The target is a PadR family transcriptional regulator from Xanthomonas: MSRIEMAILLRLASSKERMIPSTIGYCLIGSGDIVPRREKPNALGAALMVVRPLHHLERMKMIDYWDREGEQRGYAITQTGRHALLSLEANPVGGTQS

The starting design is an 85-residue minibinder: MTLRELIEALIRDLRRFYAEPSPGRREAIRRSARRLVAALRAEGHDDAADVVEFHFVDSRYSDEEFRRASGTPEEQADDIRREVL

Predicted structure:
Amino acid sequence: MSRIEMAILLRLASSKERMIPSTIGYCLIGSGDIVPRREKPNALGAALMVVRPLHHLERMKMIDYWDREGEQRGYAITQTGRHALLSLEANPVGGTQS
Amino acid sequence: MTLRELIEALIRDLRRFYAEPSPGRREAIRRSARRLVAALRAEGHDDAADVVEFHFVDSRYSDEEFRRASGTPEEQADDIRREVL
Repeated sequence: MSRIEMAILLRLASSKERMIPSTIGYCLIGSGDIVPRREKPNALGAALMVVRPLHHLERMKMIDYWDREGEQRGYAITQTGRHALLSLEANPVGGTQS
Repeated sequence: MTLRELIEALIRDLRRFYAEPSPGRREAIRRSARRLVAALRAEGHDDAADVVEFHFVDSRYSDEEFRRASGTPEEQADDIRREVL
């Protein structure tokens, strides 16, 4: 799991609400986990910067995308994603630690 | 139409909308974006297609929020081109 994917999982795990790709992108820019190509990123650019790691996490079932009538759409962390974070916190060097 | 031509069509619609917002001009953006999404998927750019569709077609932004969130039409074009061209 990449550093960016871990940052996405951490952000989603701490959120009470689902987050759309642009919001996730803005959050990672603000935390310094990704560096924007222009000084003032916009929603489209922010979303494009994170769409590939989001799709990879989704394929791994660590996040899912839900659409709710009358409320925010977006990604949320799954139990698989939460377990992956707990495993990393218990063993932060990628499992090669003695 | 090529991806380049479809992106240019979207930019043209964005410029018109930014100059004078209206429901008709907003809908024109949705139409040109749908054509671009279809072409992106046909060429295997599903990641970019999902973002374009979410941002331009399925957005729940008001017109003011959309302009504020989106940046300039030129910036949006550059972002899309970098992903797919």

The site centres on a target helix bearing Leu44, Ala47, Leu48, Val51, Arg52 and His55, flanked by arginine-rich loops. The binder meets it with helices 3 to 5 and the loop after helix 3. All structures and binding effects here are computed, so experiments might show something different.

What does changing the binder's glutamate 75 to histidine do? It is predicted to diminish binding greatly relative to the parent, meaning the best design so far. Glu75, in helix 5, rests against target Arg38, where a negative charge plausibly helps. The mutant cannot be placed reliably on the target.

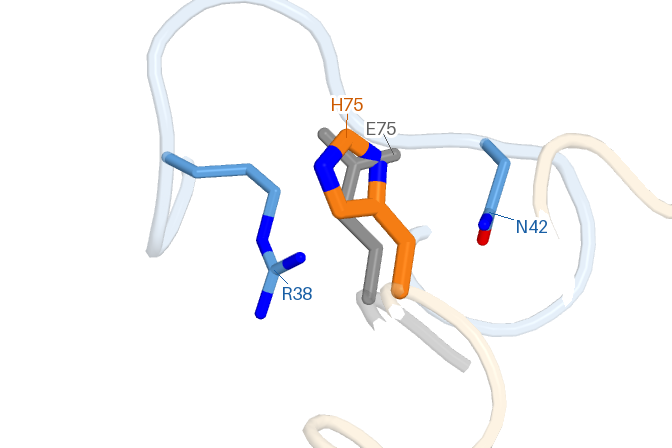
Glutamate 75 to histidine near target Arg38 and Asn42, with the old side chain gray, the new one orange and target residues blue. In every panel, a dashed line is a polar contact in that particular model; the description keeps to bonds found in a majority of the models.

What about phenylalanine 54 to glutamate, serine 59 to glutamine, arginine 60 to leucine and serine 70 to leucine together? Predicted binding diminishes sharply, and the docking is uncertain. In the parent, Phe54 lies against target Ile20 and Arg73, and Arg60 forms a salt bridge with target Asp67. Losing either could matter, but no replacement is isolated.

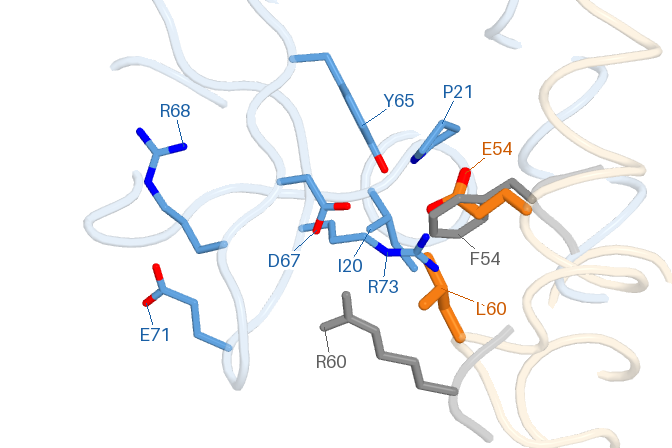
Phenylalanine 54 to glutamate and arginine 60 to leucine, overlaid on the parent's pose near target Ile20, Asp67 and Arg73.

How does glutamate 75 to proline fare? This replacement is predicted to diminish binding severely, leaving no dependable pose. Proline removes the charge beside target Arg38 and may also distort helix 5.

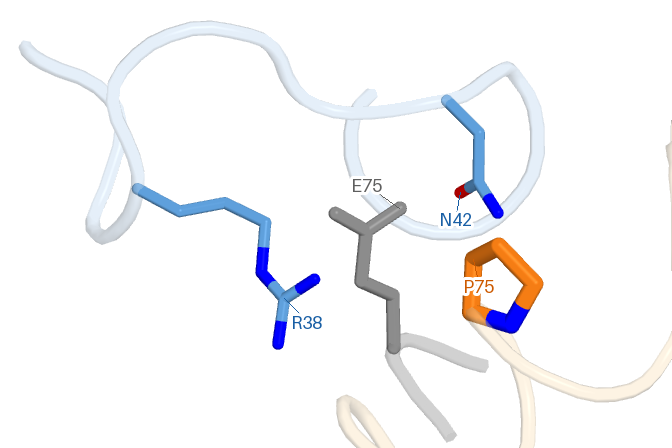
Glutamate 75 to proline near target Arg38 and Asn42.

What follows from alanine 69 to leucine? It is predicted to boost binding, and the mutant becomes the parent. This helix 4 position keeps its backbone hydrogen bond to target Ala43, so local contacts do not explain the gain. Elsewhere, binder Glu83 acquires a salt bridge with target Arg37.

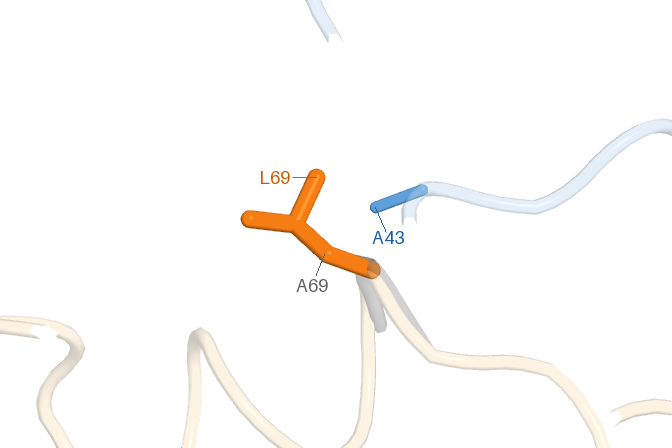
Alanine 69 to leucine beside target Ala43.

And glutamate 83 to arginine? Binding is predicted to diminish. Glu83, in helix 5, pairs with target Arg37 and Arg52. Arginine hydrogen-bonds to the backbone of target Leu48 but brings positive charge near Arg52. That reversal probably outweighs a new salt bridge between binder Asp78 and target Arg38.

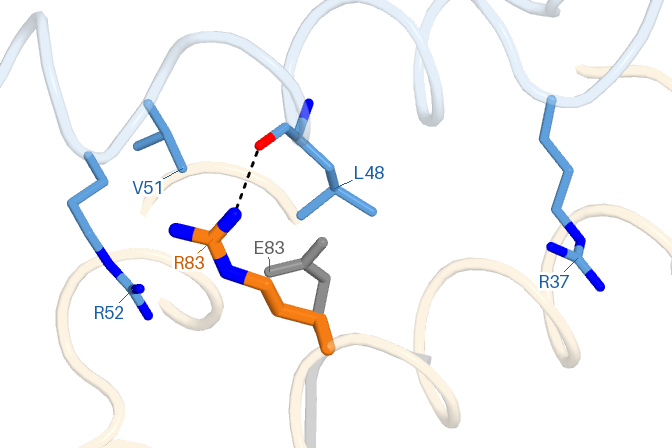
Glutamate 83 to arginine among target Arg37, Leu48, Val51 and Arg52.

What comes of combining arginine 60 to tyrosine, aspartate 78 to methionine, arginine 82 to methionine and glutamate 83 to asparagine? The set is predicted to diminish binding greatly, and no clear complex emerges. Removing the charges that pair with target Asp67, Arg37 and Arg52 is a plausible cause, though individual effects are unknown.

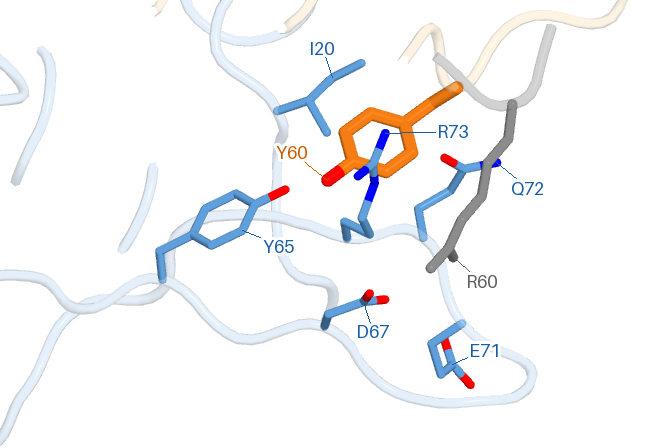
Arginine 60 to tyrosine, overlaid on the parent's pose near target Asp67, Glu71 and Arg73.

How do arginine 60 to tryptophan, glycine 71 to asparagine, aspartate 79 to alanine and glutamate 83 to tyrosine act together? They sharply diminish predicted binding, leaving the binder's placement unresolved. The side chains bridging to target Asp67, Arg38 and Arg52 are gone, which suggests that charge pairing helps anchor the binder.

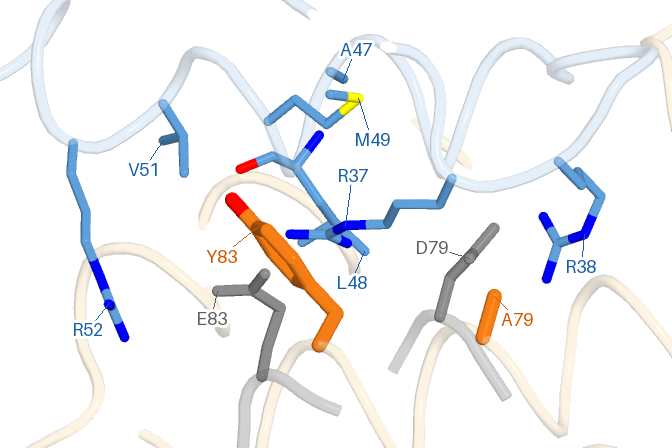
Glutamate 83 to tyrosine and aspartate 79 to alanine, overlaid on the parent's pose near target Arg37, Arg38 and Arg52.

What happens on changing the binder's histidine 55 to tyrosine? Modelled binding diminishes greatly. The histidine, in helix 3, sits against target Leu44. Tyrosine instead touches target Ala47 and hydrogen-bonds to Ser22, so its longer side chain may fit poorly despite the added bonds.

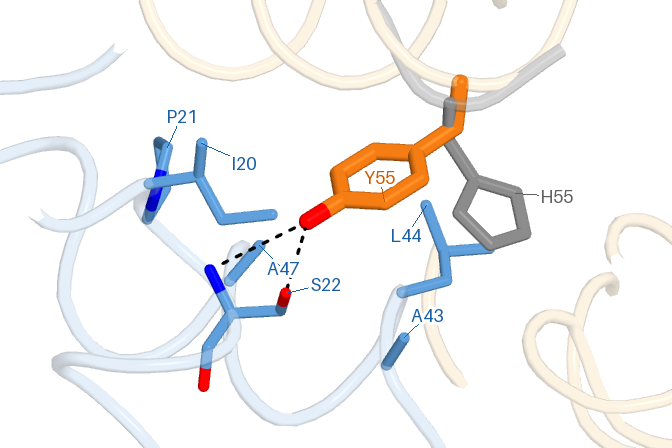
Histidine 55 to tyrosine near target Ser22, Leu44 and Ala47.

What is the effect of phenylalanine 54 to leucine? It is predicted to boost binding greatly and is carried forward. This helix 3 residue keeps its contact with target Ile20 and trades Arg73 for Pro21. A smaller, branched side chain may fit that nonpolar patch better than a flat ring.

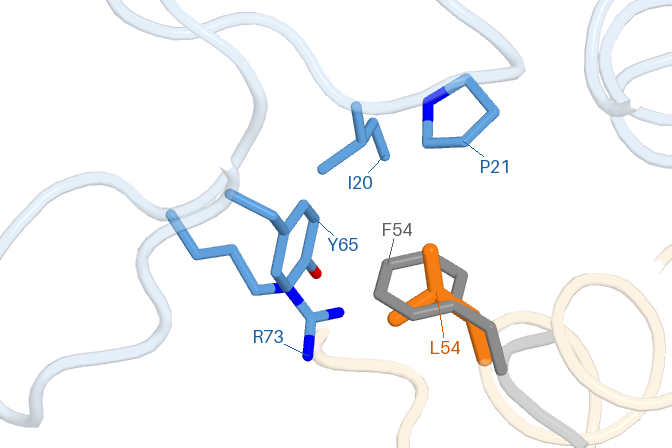
Phenylalanine 54 to leucine among target Ile20, Pro21, Tyr65 and Arg73.

Where does glutamate 75 to tryptophan lead? Binding is expected to diminish severely, with no trustworthy pose. The parent's Glu75 leans on target Arg38 and makes a backbone hydrogen bond with it. Histidine, proline and tryptophan differ in shape, so their shared lack of negative charge may be the problem.

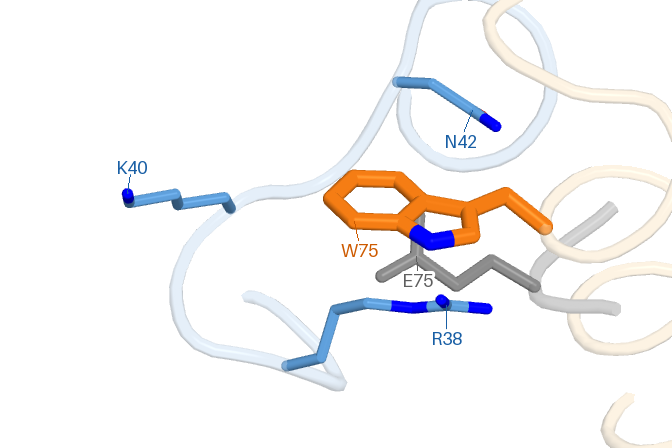
Glutamate 75 to tryptophan near target Arg38, Lys40 and Asn42.

How about the binder's histidine 55 to glutamate? The replacement is predicted to diminish binding. Glutamate still touches target Leu44, adds Ala43 and hydrogen-bonds to target Ser22, as binder Tyr61 now does too. Those gains may not repay the cost of holding a charge against a largely nonpolar surface.

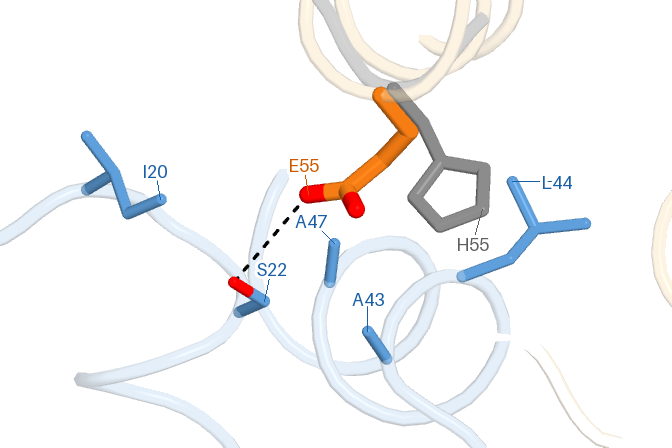
Histidine 55 to glutamate near target Ser22, Ala43 and Leu44.

What does tyrosine 61 to arginine bring? A boost in predicted binding makes this mutant the parent. Tyr61, in the loop after helix 3, only grazes target Ile20 and Ser22. The flexible arginine hydrogen-bonds to Ser22, which probably helps secure the loop.

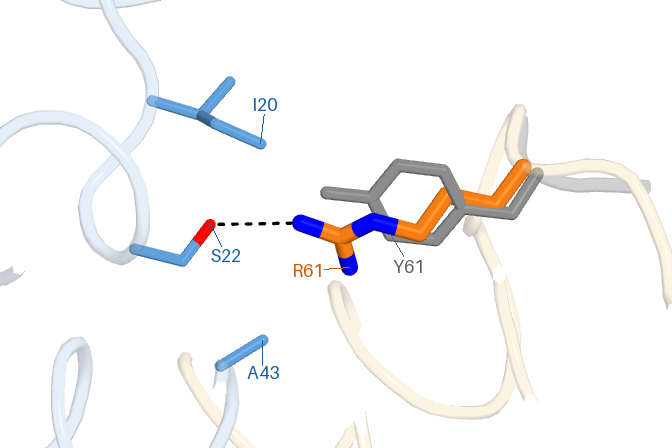
Tyrosine 61 to arginine near target Ile20, Ser22 and Ala43.

And arginine 60 to proline? It is predicted to diminish binding greatly. Arg60 pairs with target Asp67, hydrogen-bonds to the Glu71 backbone and lies along Arg73 despite their like charges. Proline merely brushes Arg73, offers neither polar interaction and may constrain the binder's loop.

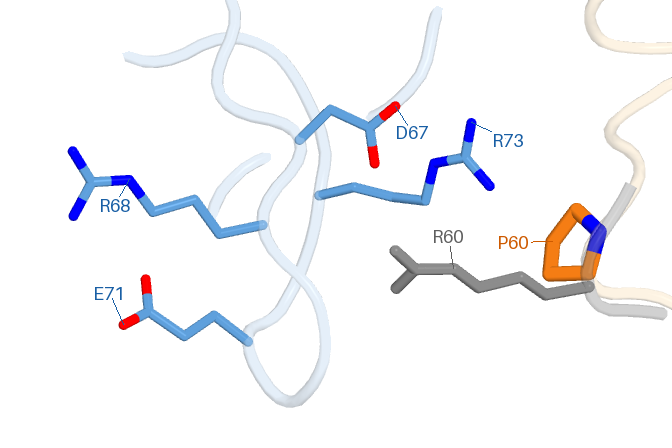
Arginine 60 to proline near target Asp67, Arg68, Glu71 and Arg73.

What results from serine 32 to alanine? Predicted binding is essentially unchanged, and the parent keeps serine. Neither residue at this helix 2 position makes lasting contact with the target.

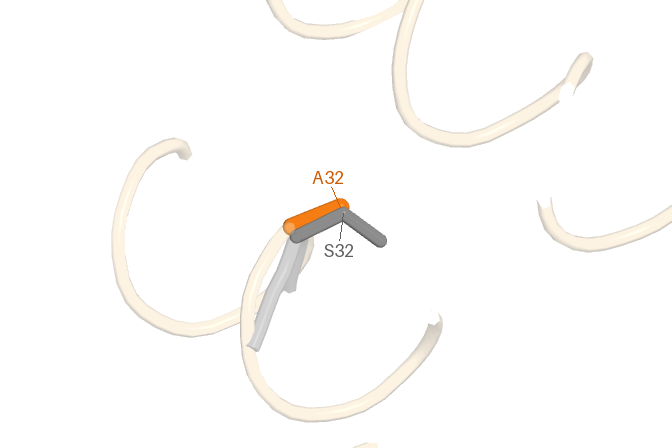
Serine 32 to alanine, with no target residue close enough to draw.

How does arginine 61 to glutamine turn out? It diminishes predicted binding. The shorter glutamine loses the hydrogen bond to target Ser22, and binder Leu69 loses its backbone bond to target Ala43. Arg61 may therefore steady more than its own contact.

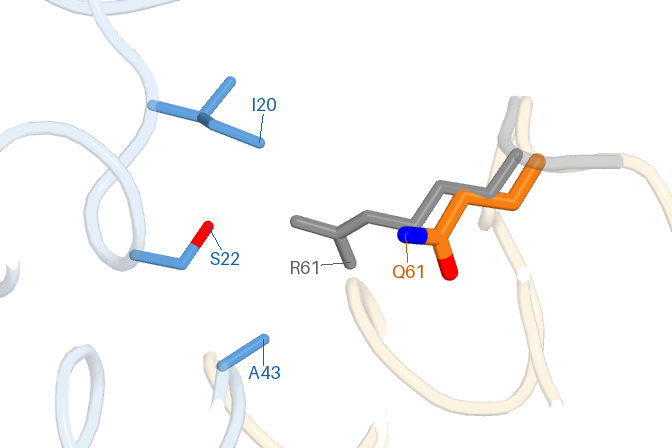
Arginine 61 to glutamine near target Ile20, Ser22 and Ala43.

What does aspartate 50 to leucine do? Binding is predicted to diminish sharply. Asp50, in helix 3, hydrogen-bonds to target His55, whereas leucine only skims target Tyr75. Binder Asp47 also loses its salt bridge to target Arg52 and its hydrogen bond to target His55. A new contact between binder Val51 and target Pro21 apparently cannot replace this polar network.

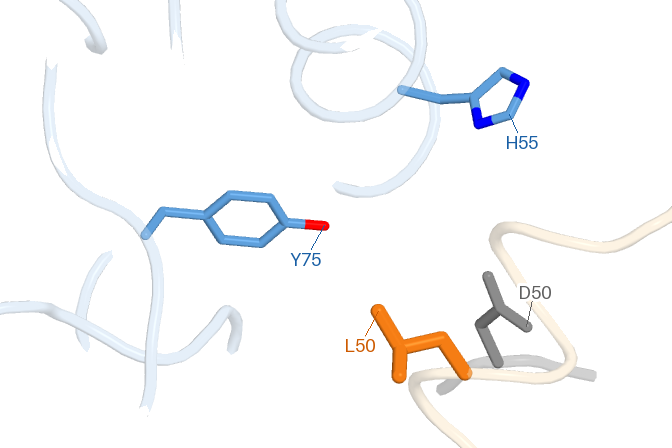
Aspartate 50 to leucine near target His55 and Tyr75.

What about alanine 28 to glycine, aspartate 50 to serine, leucine 69 to valine and glutamate 83 to aspartate together? They are predicted to boost binding, and all are carried forward. Ser50 preserves the hydrogen bond to target His55, and Asp83 the salt bridge to target Arg52. Val69 keeps the backbone bond to target Ala43 and now nestles against it, while Gly28 makes no stable contact. Binder Arg60 gains a hydrogen bond to the backbone of target Arg68, and Ser70 a backbone bond with target Asn42, although Leu54 leaves target Ile20. No single replacement can take the credit.

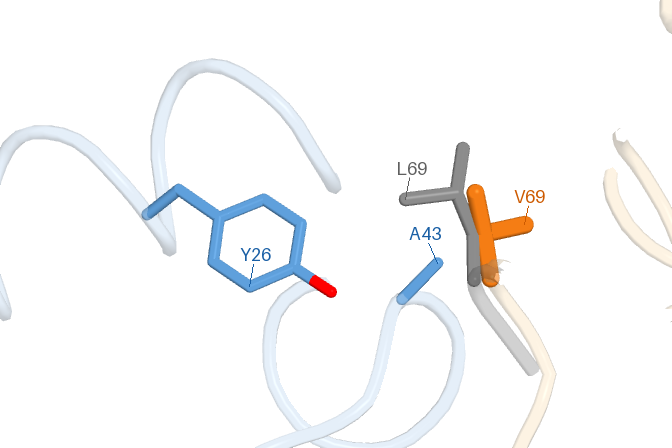
Leucine 69 to valine near target Tyr26 and Ala43.

What follows from the binder's histidine 55 to phenylalanine? It is predicted to diminish binding greatly. Phenylalanine retains contact with target Leu44 and adds Ala43. Binder Ser70 loses its bond to target Asn42, while binder Asp79 gains one and touches target Gly45. These modest shifts do not explain so large a loss.

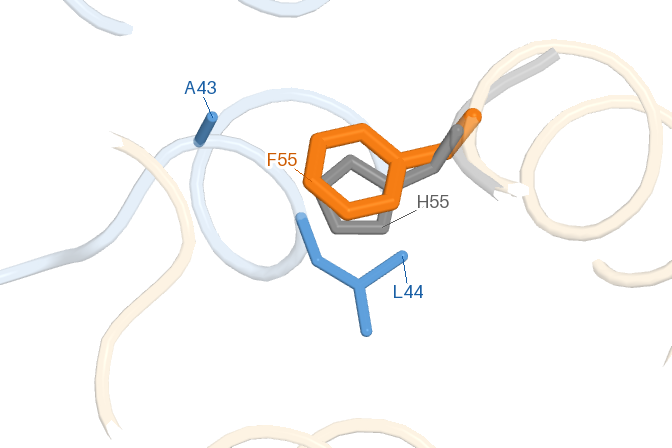
Histidine 55 to phenylalanine beside target Ala43 and Leu44.

The best design overall carries Gly28, Ser50, Leu54, Arg61, Val69 and Asp83, which together are predicted to boost binding greatly over the start, with a confidently modelled interface: MTLRELIEALIRDLRRFYAEPSPGRREGIRRSARRLVAALRAEGHDDAASVVELHFVDSRRSDEEFRRVSGTPEEQADDIRRDVL

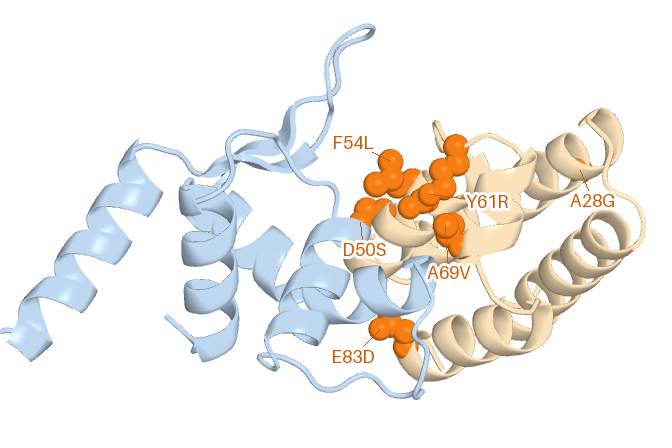
The whole final complex, with the target pale blue, the binder pale orange and side chains that differ from the start as orange spheres.

For this target, the predictions favor a snug, largely nonpolar centre. Binder Val51 covers target Ala47, Leu48 and Val51, while binder His55, Phe56, Gln76 and Ile80 surround target Leu44. Position 54 prefers leucine to phenylalanine beside target Pro21, and leucine or valine suits position 69 beside target Ala43.

Around that centre, they favor acidic residues at binder positions 47 and 83 facing target Arg52, and at 75 and 79 facing target Arg38. Arginine suits positions 60 and 61, reaching target Asp67 and Ser22 respectively, and position 50 calls for a small hydrogen-bonding partner for target His55. The predictions argue against replacing binder Glu75 or Arg60, reversing the charge at 83, placing leucine at 50, or exchanging binder His55 for a larger ring or an acid, even when the new side chain makes more contacts.